Mutating a nanobody against ferredoxin

The surface of ferredoxin covered by this nanobody was made mostly of loops, with a hydrophobic patch of proline, valine, isoleucine and leucine lying beside several acidic side chains and a tyrosine. Ferredoxins are small iron-sulfur proteins that carry electrons.

Target sequence: MAFIVTDNCIKCKYTDCVEVCPVDCFYEGPNFLVIDPDECIDCALCEPECPAEAIFSEDELPADQVQFVELNAELAGKWPNITEKKDPLPDAEEWDGKPDKLQYLEK

Starting nanobody: EVQLVESGGGLVQAGGSLRLFCAASGFTLSNYAVAWLRQAPGKRREWVALIDKGDILYYADSVKDRFTISRDNAKNTVSLQMNSLKPEDTAIYFCARYGPGKNKLWGQGTQVTVSS

Structure prediction before any mutation:
């Protein structure tokens, strides 16, 4: 099992979670983060650190977020590794909490 | 060729101890986070312990206070000291290195069997 970055991270990209990952399994796109499920060790350190509350264990994933399981795996294969915290996107607070942001994902 | 090789597995009675070793060849292990994971028959693989690049130690709750992970840079190895072993610790134990940019590498595993 792995942890999964879900919808609320889109357009926010706070990156607090990146700093606590002991195996550096986060990958970044223009407005989203993903976790490589093959590298994730299931330690749960990142989950409480996400200000957008967008990170879930695969076992506890909300039903409307299940599409992110394969999306994290796919994008982790395409996007560059991120190992250090960065500033949130400029409009993160505006977008934080808005539903159905997958349509805005930039690949 | 780069590889990890586990050793030290075997059969031990409940309450006993074993020490597992993970030896690296072809690269310097101290540059990587290294984890021990295990897989029992019919179960998902679960992580057991990790030592990160800064030598911070992490343990799964099920092994905390019984297992100790350590690194020996002179020998290019990581070891797992397993004390107070229980039958539920029976599994194939794997070591894995982790690094930025898809740098994960697995060993082939070593069997640990704990009898009552």
């Amino acid at each position: 099992m792995a942890f999964i970055v879900t919808d609320n991270c889109i357009k926010c990209k706070y990156t607090d979670c990146v700093e606590v990952c002991p195996v550096d399994c986060f990958y970044e796109g223009p407005n989203f983060l993903v976790i490589d499920p093959d590298e994730c060790i299931d330690c749960a350190l990142c989950e409480p650190e996400c200000p957008a509350e967008a990170i879930f264990s695969e076992d506890e994933l909300p039903a409307d977020q299940v599409q992110f399981v394969e999306l994290n795996a796919e994008l982790a294969g395409k996007w560059p590794n991120i190992t250090e915290k960065k500033d949130p996107l400029p409009d993160a607070e505006e977008w934080d909490g808005k539903p159905d942001k997958l349509q805005y994902l930039e690949k | 060729e780069v590889q990890l090789v586990e050793s030290g597995g075997g059969l031990v009675q409940a309450g006993g101890s074993l020490r597992l070793f993970c030896a690296a060849s072809g690269f310097t292990l101290s540059n990587y986070a290294v984890a021990w994971l295990r897989q029992a028959p019919g179960k998902r693989r679960e992580w057991v312990a990790l030592i990160d690049k800064g030598d911070i130690l992490y343990y799964a709750d099920s092994v905390k206070d019984r297992f100790t992970i350590s690194r020996d840079n002179a020998k290019n190895t990581v070891s797992l000291q397993m004390n107070s072993l229980k039958p539920e610790d029976t599994a194939i134990y794997f070591c894995a290195r982790y690094g930025p940019g898809k740098n994960k590498l697995w060993g082939q595993g070593t069997q640990v069997t704990v009898s009552s």

Numbering runs sequentially along each chain, without an antibody scheme. All structures and effects here came from computation, and none was measured in an experiment.

At the start, the binder's framework residue R44 lay against target M1, and its W47 against target I41 and C43. CDR2 covered the area around target P22, while CDR3 reached from target V23 to Y27, D36 and N81. A script chose the mutations, and each step was made on the parent, meaning the best design up to that point.

In step 1, the L50N, P100G, G101A variant lost predicted affinity. In the parent, CDR2 residue L50 rested on target P22 and I41, while in CDR3, P100 met target T83 and the G101 backbone hydrogen-bonded to target N81. The variant could not be placed reliably, so its contacts were unknown. A polar amide on a greasy patch and a looser loop were both plausible costs.

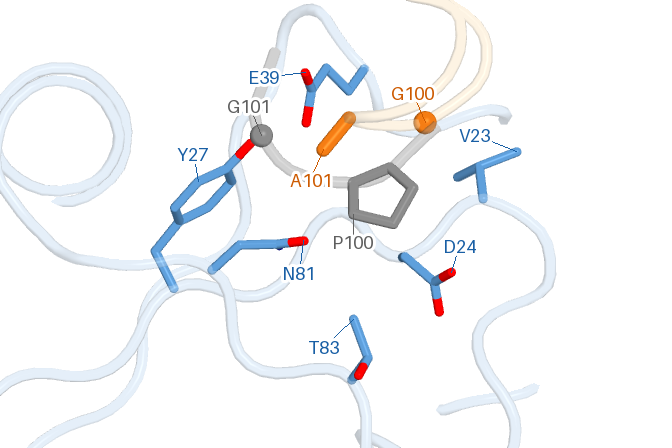
Binder G101A and P100G near target Y27, N81 and T83, with old side chains gray, new ones orange and target residues blue. The close-ups each come from a single predicted structure, whose polar contacts are dashed; the description keeps to bonds found in a majority of the models.

In step 2, modelled affinity following L50F, G101S and K102R decreased relative to the parent. CDR3 residue K102 had lain along target Y27, formed a salt bridge with D36 and hydrogen-bonded to the backbone of A76. No dependable complex emerged. Arginine kept the charge, but it and the phenylalanine both added bulk that may not have fitted.

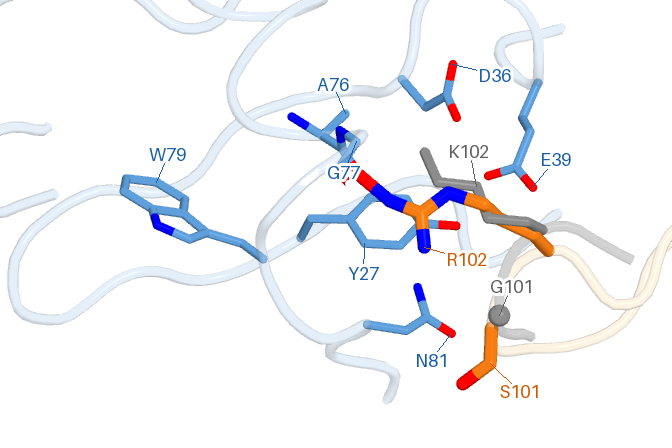
Binder K102R and G101S with target Y27, D36, E39, A76 and N81.

In step 3, L50V alone greatly strengthened predicted binding. Valine kept the contact with target P22 and gave up I41. CDR3 contacts shifted too: the backbone hydrogen bond to target Y27 passed from K102 to G101, and P100 left target T83. The contacts did not readily explain so large a gain, though a shorter hydrophobic side chain may have let the binder settle better. This variant became the parent.

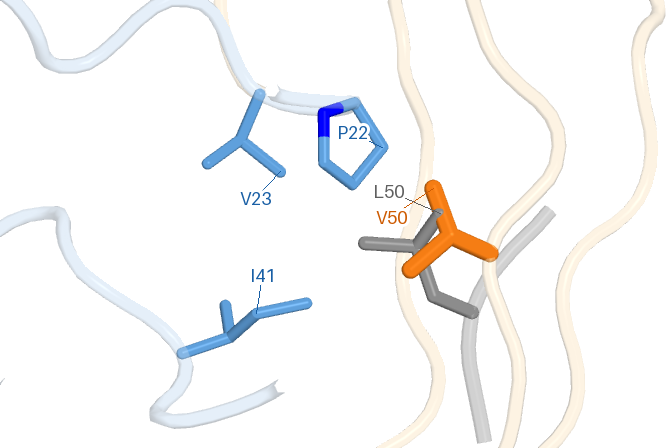
Binder L50V with target P22, V23 and I41.

In step 4, the K53N, Y98A, K104E variant lost much of its predicted affinity. CDR2 residue K53 had paired with target D24. In CDR3, Y98 had covered target V23, E39 and I41, and K104 had hydrogen-bonded to the backbone of target D38. The new binding mode was unresolved, but removing a central ring and making the binder more negative against an acidic surface both looked unfavorable.

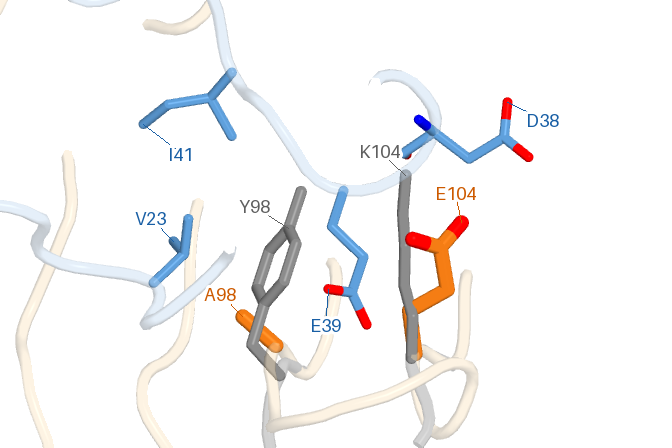
Binder Y98A and K104E, laid onto the parent's pose, with target V23, D38, E39 and I41.

In step 5, computed affinity following V50L, Y58F and G101P fell sharply, with no trustworthy placement on the target. CDR2 residue Y58 had lain against target P22 and L45, and phenylalanine removed its hydroxyl. Proline removed the backbone NH at 101, a position that had hydrogen-bonded to target Y27 and N81. Since V50L undid the earlier large gain, the other two mutations could not be judged.

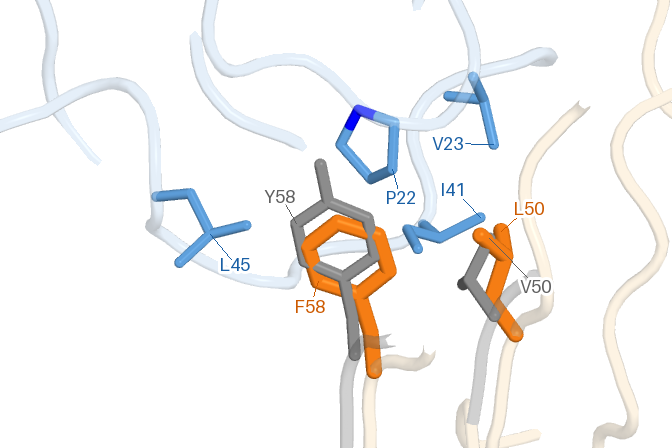
Binder V50L and Y58F with target P22, V23, I41 and L45.

In step 6, K102F with K104Y greatly weakened predicted binding. The lysines had supplied the salt bridge to target D36 and hydrogen bonds to the target backbone at A76 and D38. Where the variant sat was uncertain. Phenylalanine could not replace the polar bonds at 102, and two large rings may have crowded the loop.

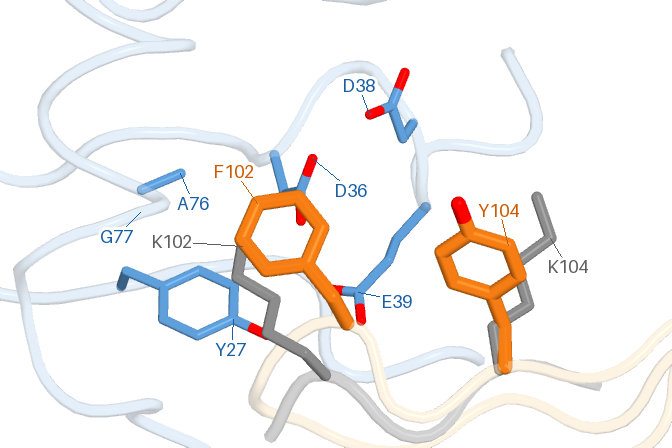
Binder K102F and K104Y, overlaid on the parent's pose, with target Y27, D36, D38 and A76.

In step 7, the A33G, D52T, Y58F variant showed a large loss of modelled affinity. CDR1 residue A33 and CDR2 residue D52 had only grazed target P22, whereas Y58 lay firmly against it. All three mutations thus altered the surroundings of one proline, but without a credible complex I could not single out a cause.

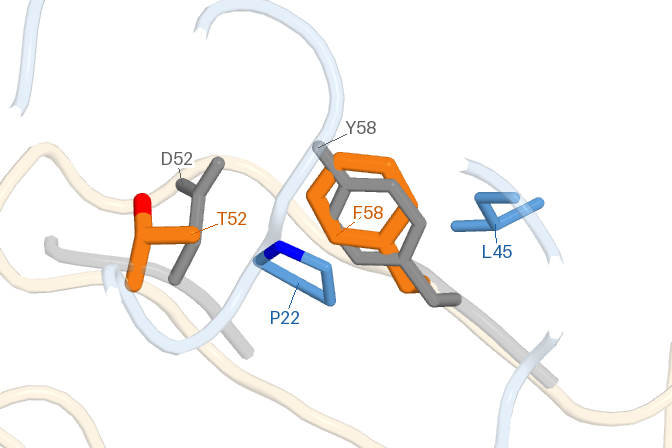
Binder Y58F and D52T with target P22 and L45.

In step 8, predicted affinity following Y98L and G101D dropped far below the parent's, and the binder's position was left in doubt. Leucine probably could not span target V23, E39 and I41 as the flat tyrosine ring had. Aspartate also brought a negative charge near target E39, at a position that had bound through its backbone.

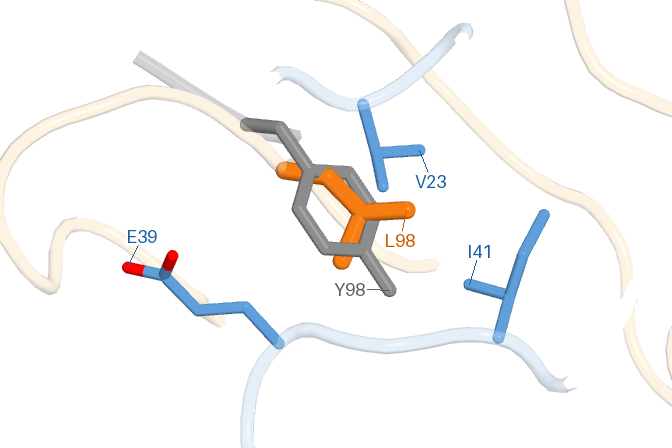
Binder Y98L with target V23, E39 and I41.

In step 9, Y98I, G101M and K102N together weakened computed binding severely. They removed the ring over target V23 and I41, added a long side chain near target Y27 and N81, and shortened the residue that had reached target D36. Any of these could have mattered, and no reliable structure showed what replaced the old contacts.

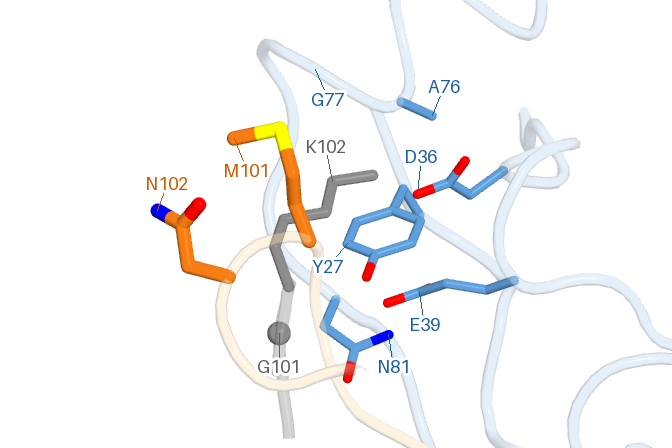
Binder G101M and K102N, laid onto the parent's pose, with target Y27, D36, A76 and N81.

In step 10, the Y58W, Y98K, P100S variant suffered a large predicted loss and had no well-defined docking position. P100 had only brushed target N81, but both tyrosines had covered hydrophobic surface. Lysine might have suited target E39, yet it was a poor chemical match for neighboring V23 and I41, and tryptophan may have been too large beside target P22 and L45.

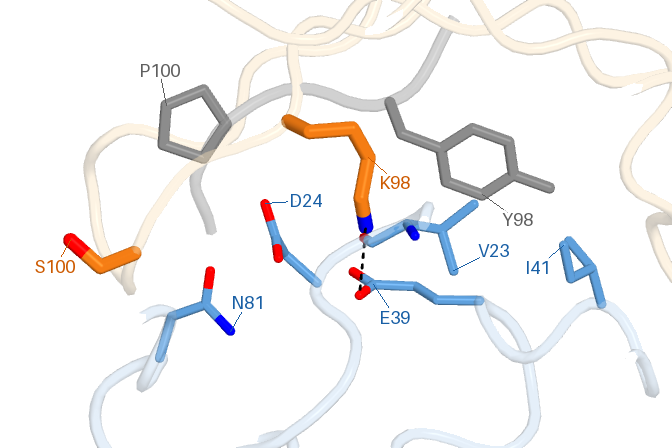
Binder Y98K and P100S with target V23, E39, I41 and N81.

In step 11, modelled affinity following K104S alone stayed about the same. Serine lost the hydrogen bond to the backbone of target D38 and made only a faint contact with E39. Binder K102 also lost its contacts with target Y27 and A76. The lysine at 104 therefore seemed dispensable, though with no gain the parent was kept.

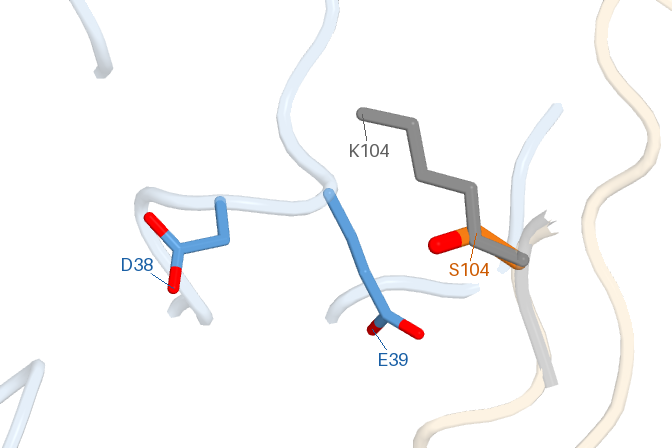
Binder K104S with target D38 and E39.

In step 12, P100K, K102H and K104T strengthened predicted binding. H102 lay against target Y27, hydrogen-bonded to D36 in place of the salt bridge and kept the bond to the A76 backbone. Its own backbone bonded to target Y27 and E39, while G101 lost its bond to Y27. T104 hydrogen-bonded to target E39, and K100, like the proline, only skimmed target N81. Histidine plausibly fitted because it offered both a ring and polar nitrogens, although its share was not isolated. All three mutations were carried forward.

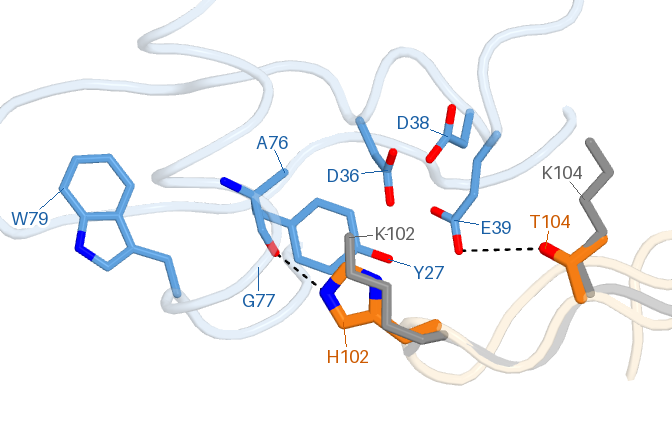
Binder K102H and K104T with target Y27, D36, D38, E39 and A76.

In step 13, the A33H, D52N variant gained predicted affinity. Where alanine had hardly reached the target, H33 pressed against V23 and D24 and hydrogen-bonded to D24. N52 touched target P22 more lightly than the aspartate had in this parent, but it removed a negative charge facing an acidic protein. Binder L37 gained contact with target I41, while the salt bridge from K53 to target D24 and the bond from G101 to target N81 disappeared. Either mutation could have helped, and both entered the parent.

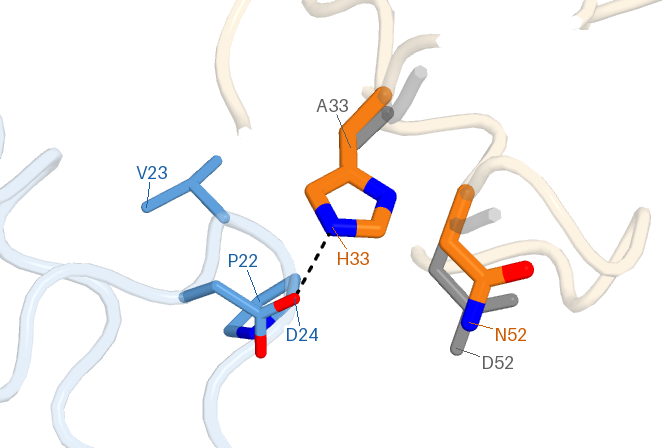
Binder A33H and D52N with target P22, V23 and D24.

In step 14, computed affinity following N52F and Y98I decreased steeply. A large ring replaced the small amide beside target P22, and a branched side chain replaced the ring over target V23, E39 and I41. Crowding at one site and lost coverage at the other were possible, but the modelled complex was too uncertain to tell.

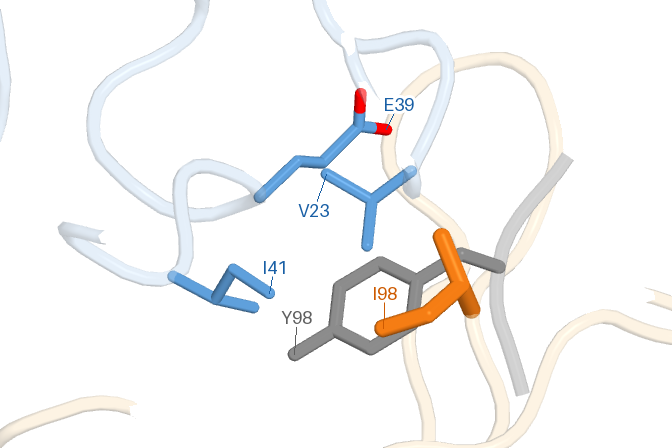
Binder Y98I with target V23, E39 and I41.

In step 15, N52L by itself greatly weakened predicted binding and left no convincing binding mode. Asparagine had made only glancing contact with target P22, so the contacts did not explain the loss. A small polar residue here may have supported the shape of CDR2, which would also fit the earlier tolerance of aspartate.

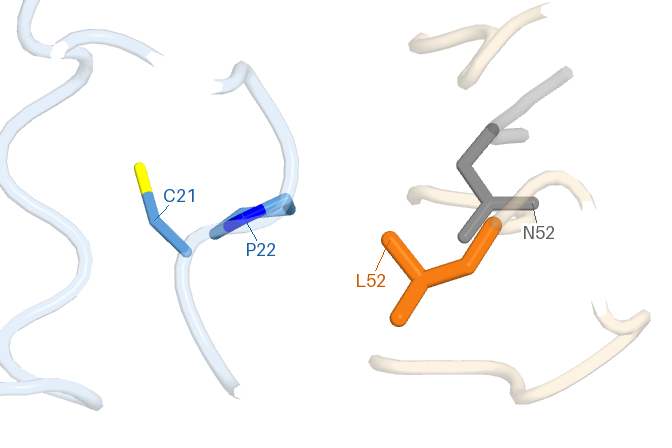
Binder N52L with target C21 and P22.

In step 16, the Y98R, H102L, N103W variant lost a great deal of modelled affinity. Leucine could not reproduce the side-chain hydrogen bonds from H102 to target Y27, D36 and A76, and the aromatic ring at 98 was gone again. Tryptophan added bulk at CDR3 position 103, which had just reached target E39. The variant's own contacts could not be established.

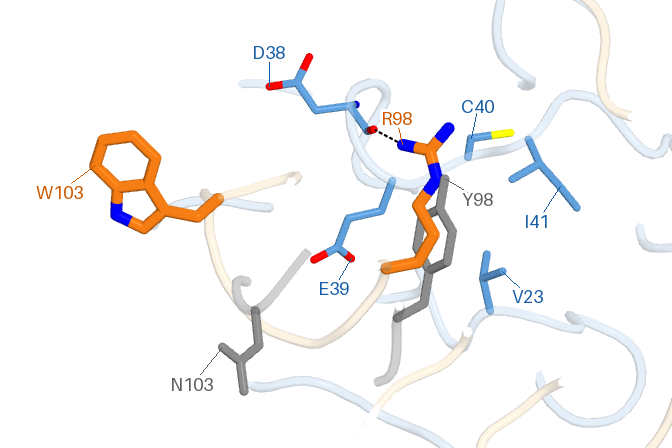
Binder Y98R and N103W with target V23, D38, E39 and I41.

In step 17, predicted affinity following S30R, N31L and G101P increased. Positions 30 and 31 in CDR1 had no consistent target contact before or after. Glycine at 101 had by now only loose contacts, whereas proline nestled against target Y27 and N81, although H102 lost its hydrogen bonds to Y27. Proline may have filled space and stiffened the loop, but indirect help from CDR1, including added positive charge, remained possible. Unlike in step 5, it arrived with V50 in place and a changed CDR3. All three mutations were kept.

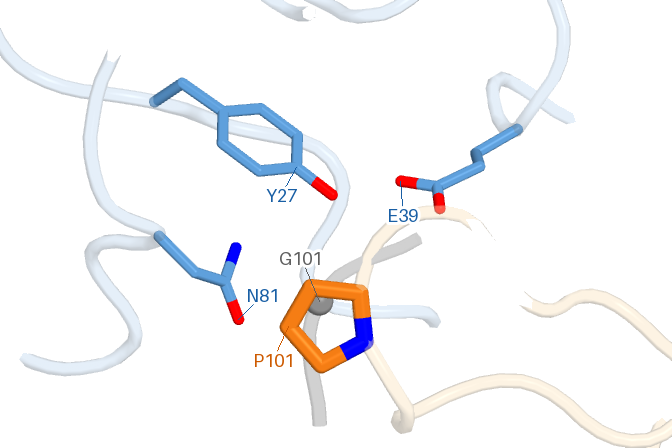
Binder G101P with target Y27, E39 and N81.

In step 18, H33F, V50T and Y58W weakened computed binding by a wide margin, and the variant found no secure placement. Phenylalanine could not make the histidine's hydrogen bond to target D24. Threonine put a hydroxyl where valine had met target P22, and tryptophan enlarged the ring on the same proline. Each was a plausible cost.

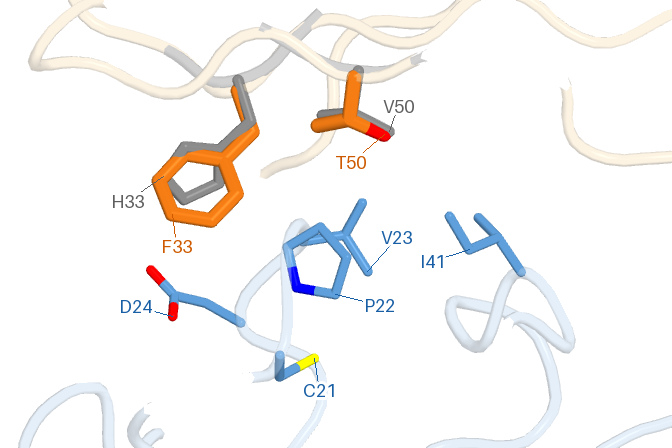
Binder H33F and V50T, overlaid on the parent's pose, with target P22, V23 and D24.

In step 19, the G99K, K100I, T104V variant lost predicted affinity heavily. In CDR3, K99 gave up glycine's light touch on target V23, I100 moved against target D24 and N81, and V104 stayed marginally in contact with target E39, as threonine had. Binder Y98 gained a hydrogen bond to the target's E39 backbone and H102 regained one to Y27, while P101 lost target N81. These contacts did not account for the drop. Loop strain from replacing glycine, or a hydrophobic group beside the charged D24, might have contributed.

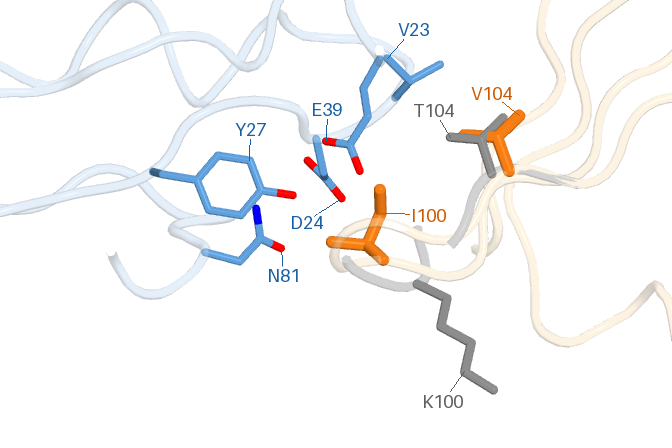
Binder K100I and T104V with target D24, Y27, E39 and N81.

The best design overall came from step 17 and carried S30R, N31L, A33H, L50V, D52N, P100K, G101P, K102H and K104T. It was predicted to bind far better than the starting nanobody, with a confidently modelled interface.

Final nanobody: EVQLVESGGGLVQAGGSLRLFCAASGFTLRLYHVAWLRQAPGKRREWVAVINKGDILYYADSVKDRFTISRDNAKNTVSLQMNSLKPEDTAIYFCARYGKPHNTLWGQGTQVTVSS

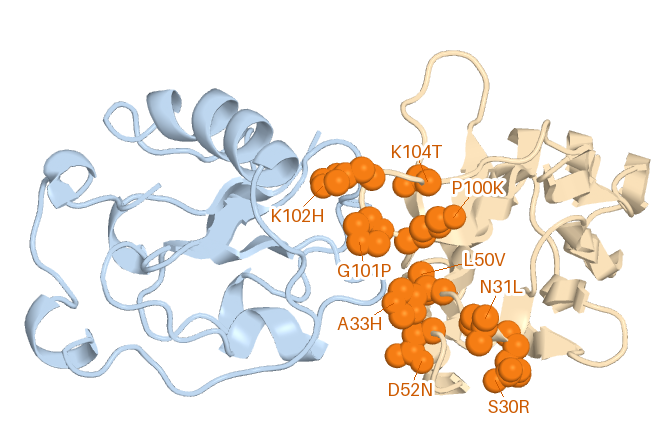
The final complex, with the target pale blue, the binder pale orange and side chains that differ from the start as orange spheres.

Taken together, the predictions favored closely fitted cover for the target's hydrophobic patch. That meant valine rather than leucine at binder position 50 against target P22, Y58 over P22 and L45, and Y98 across V23, E39 and I41. Every variant that replaced either tyrosine fared worse, though always alongside other mutations. Framework residues W47, on target I41 and C43, and R44, on target M1, completed the interface but were never varied.

Around that patch, the predictions favored rings that could also hydrogen-bond, with binder H33 at target D24 and H102 at target Y27, D36 and A76. Proline at 101 suited the later parent, and position 104 did not need lysine. They argued most directly against leucine at 50 or 52, where a compact hydrophobic residue and a small polar one, respectively, did better. More tentatively, they advised against losing the ring at 98, putting purely hydrophobic side chains at 33 or 102, or adding negative charge to CDR3 opposite this acidic surface.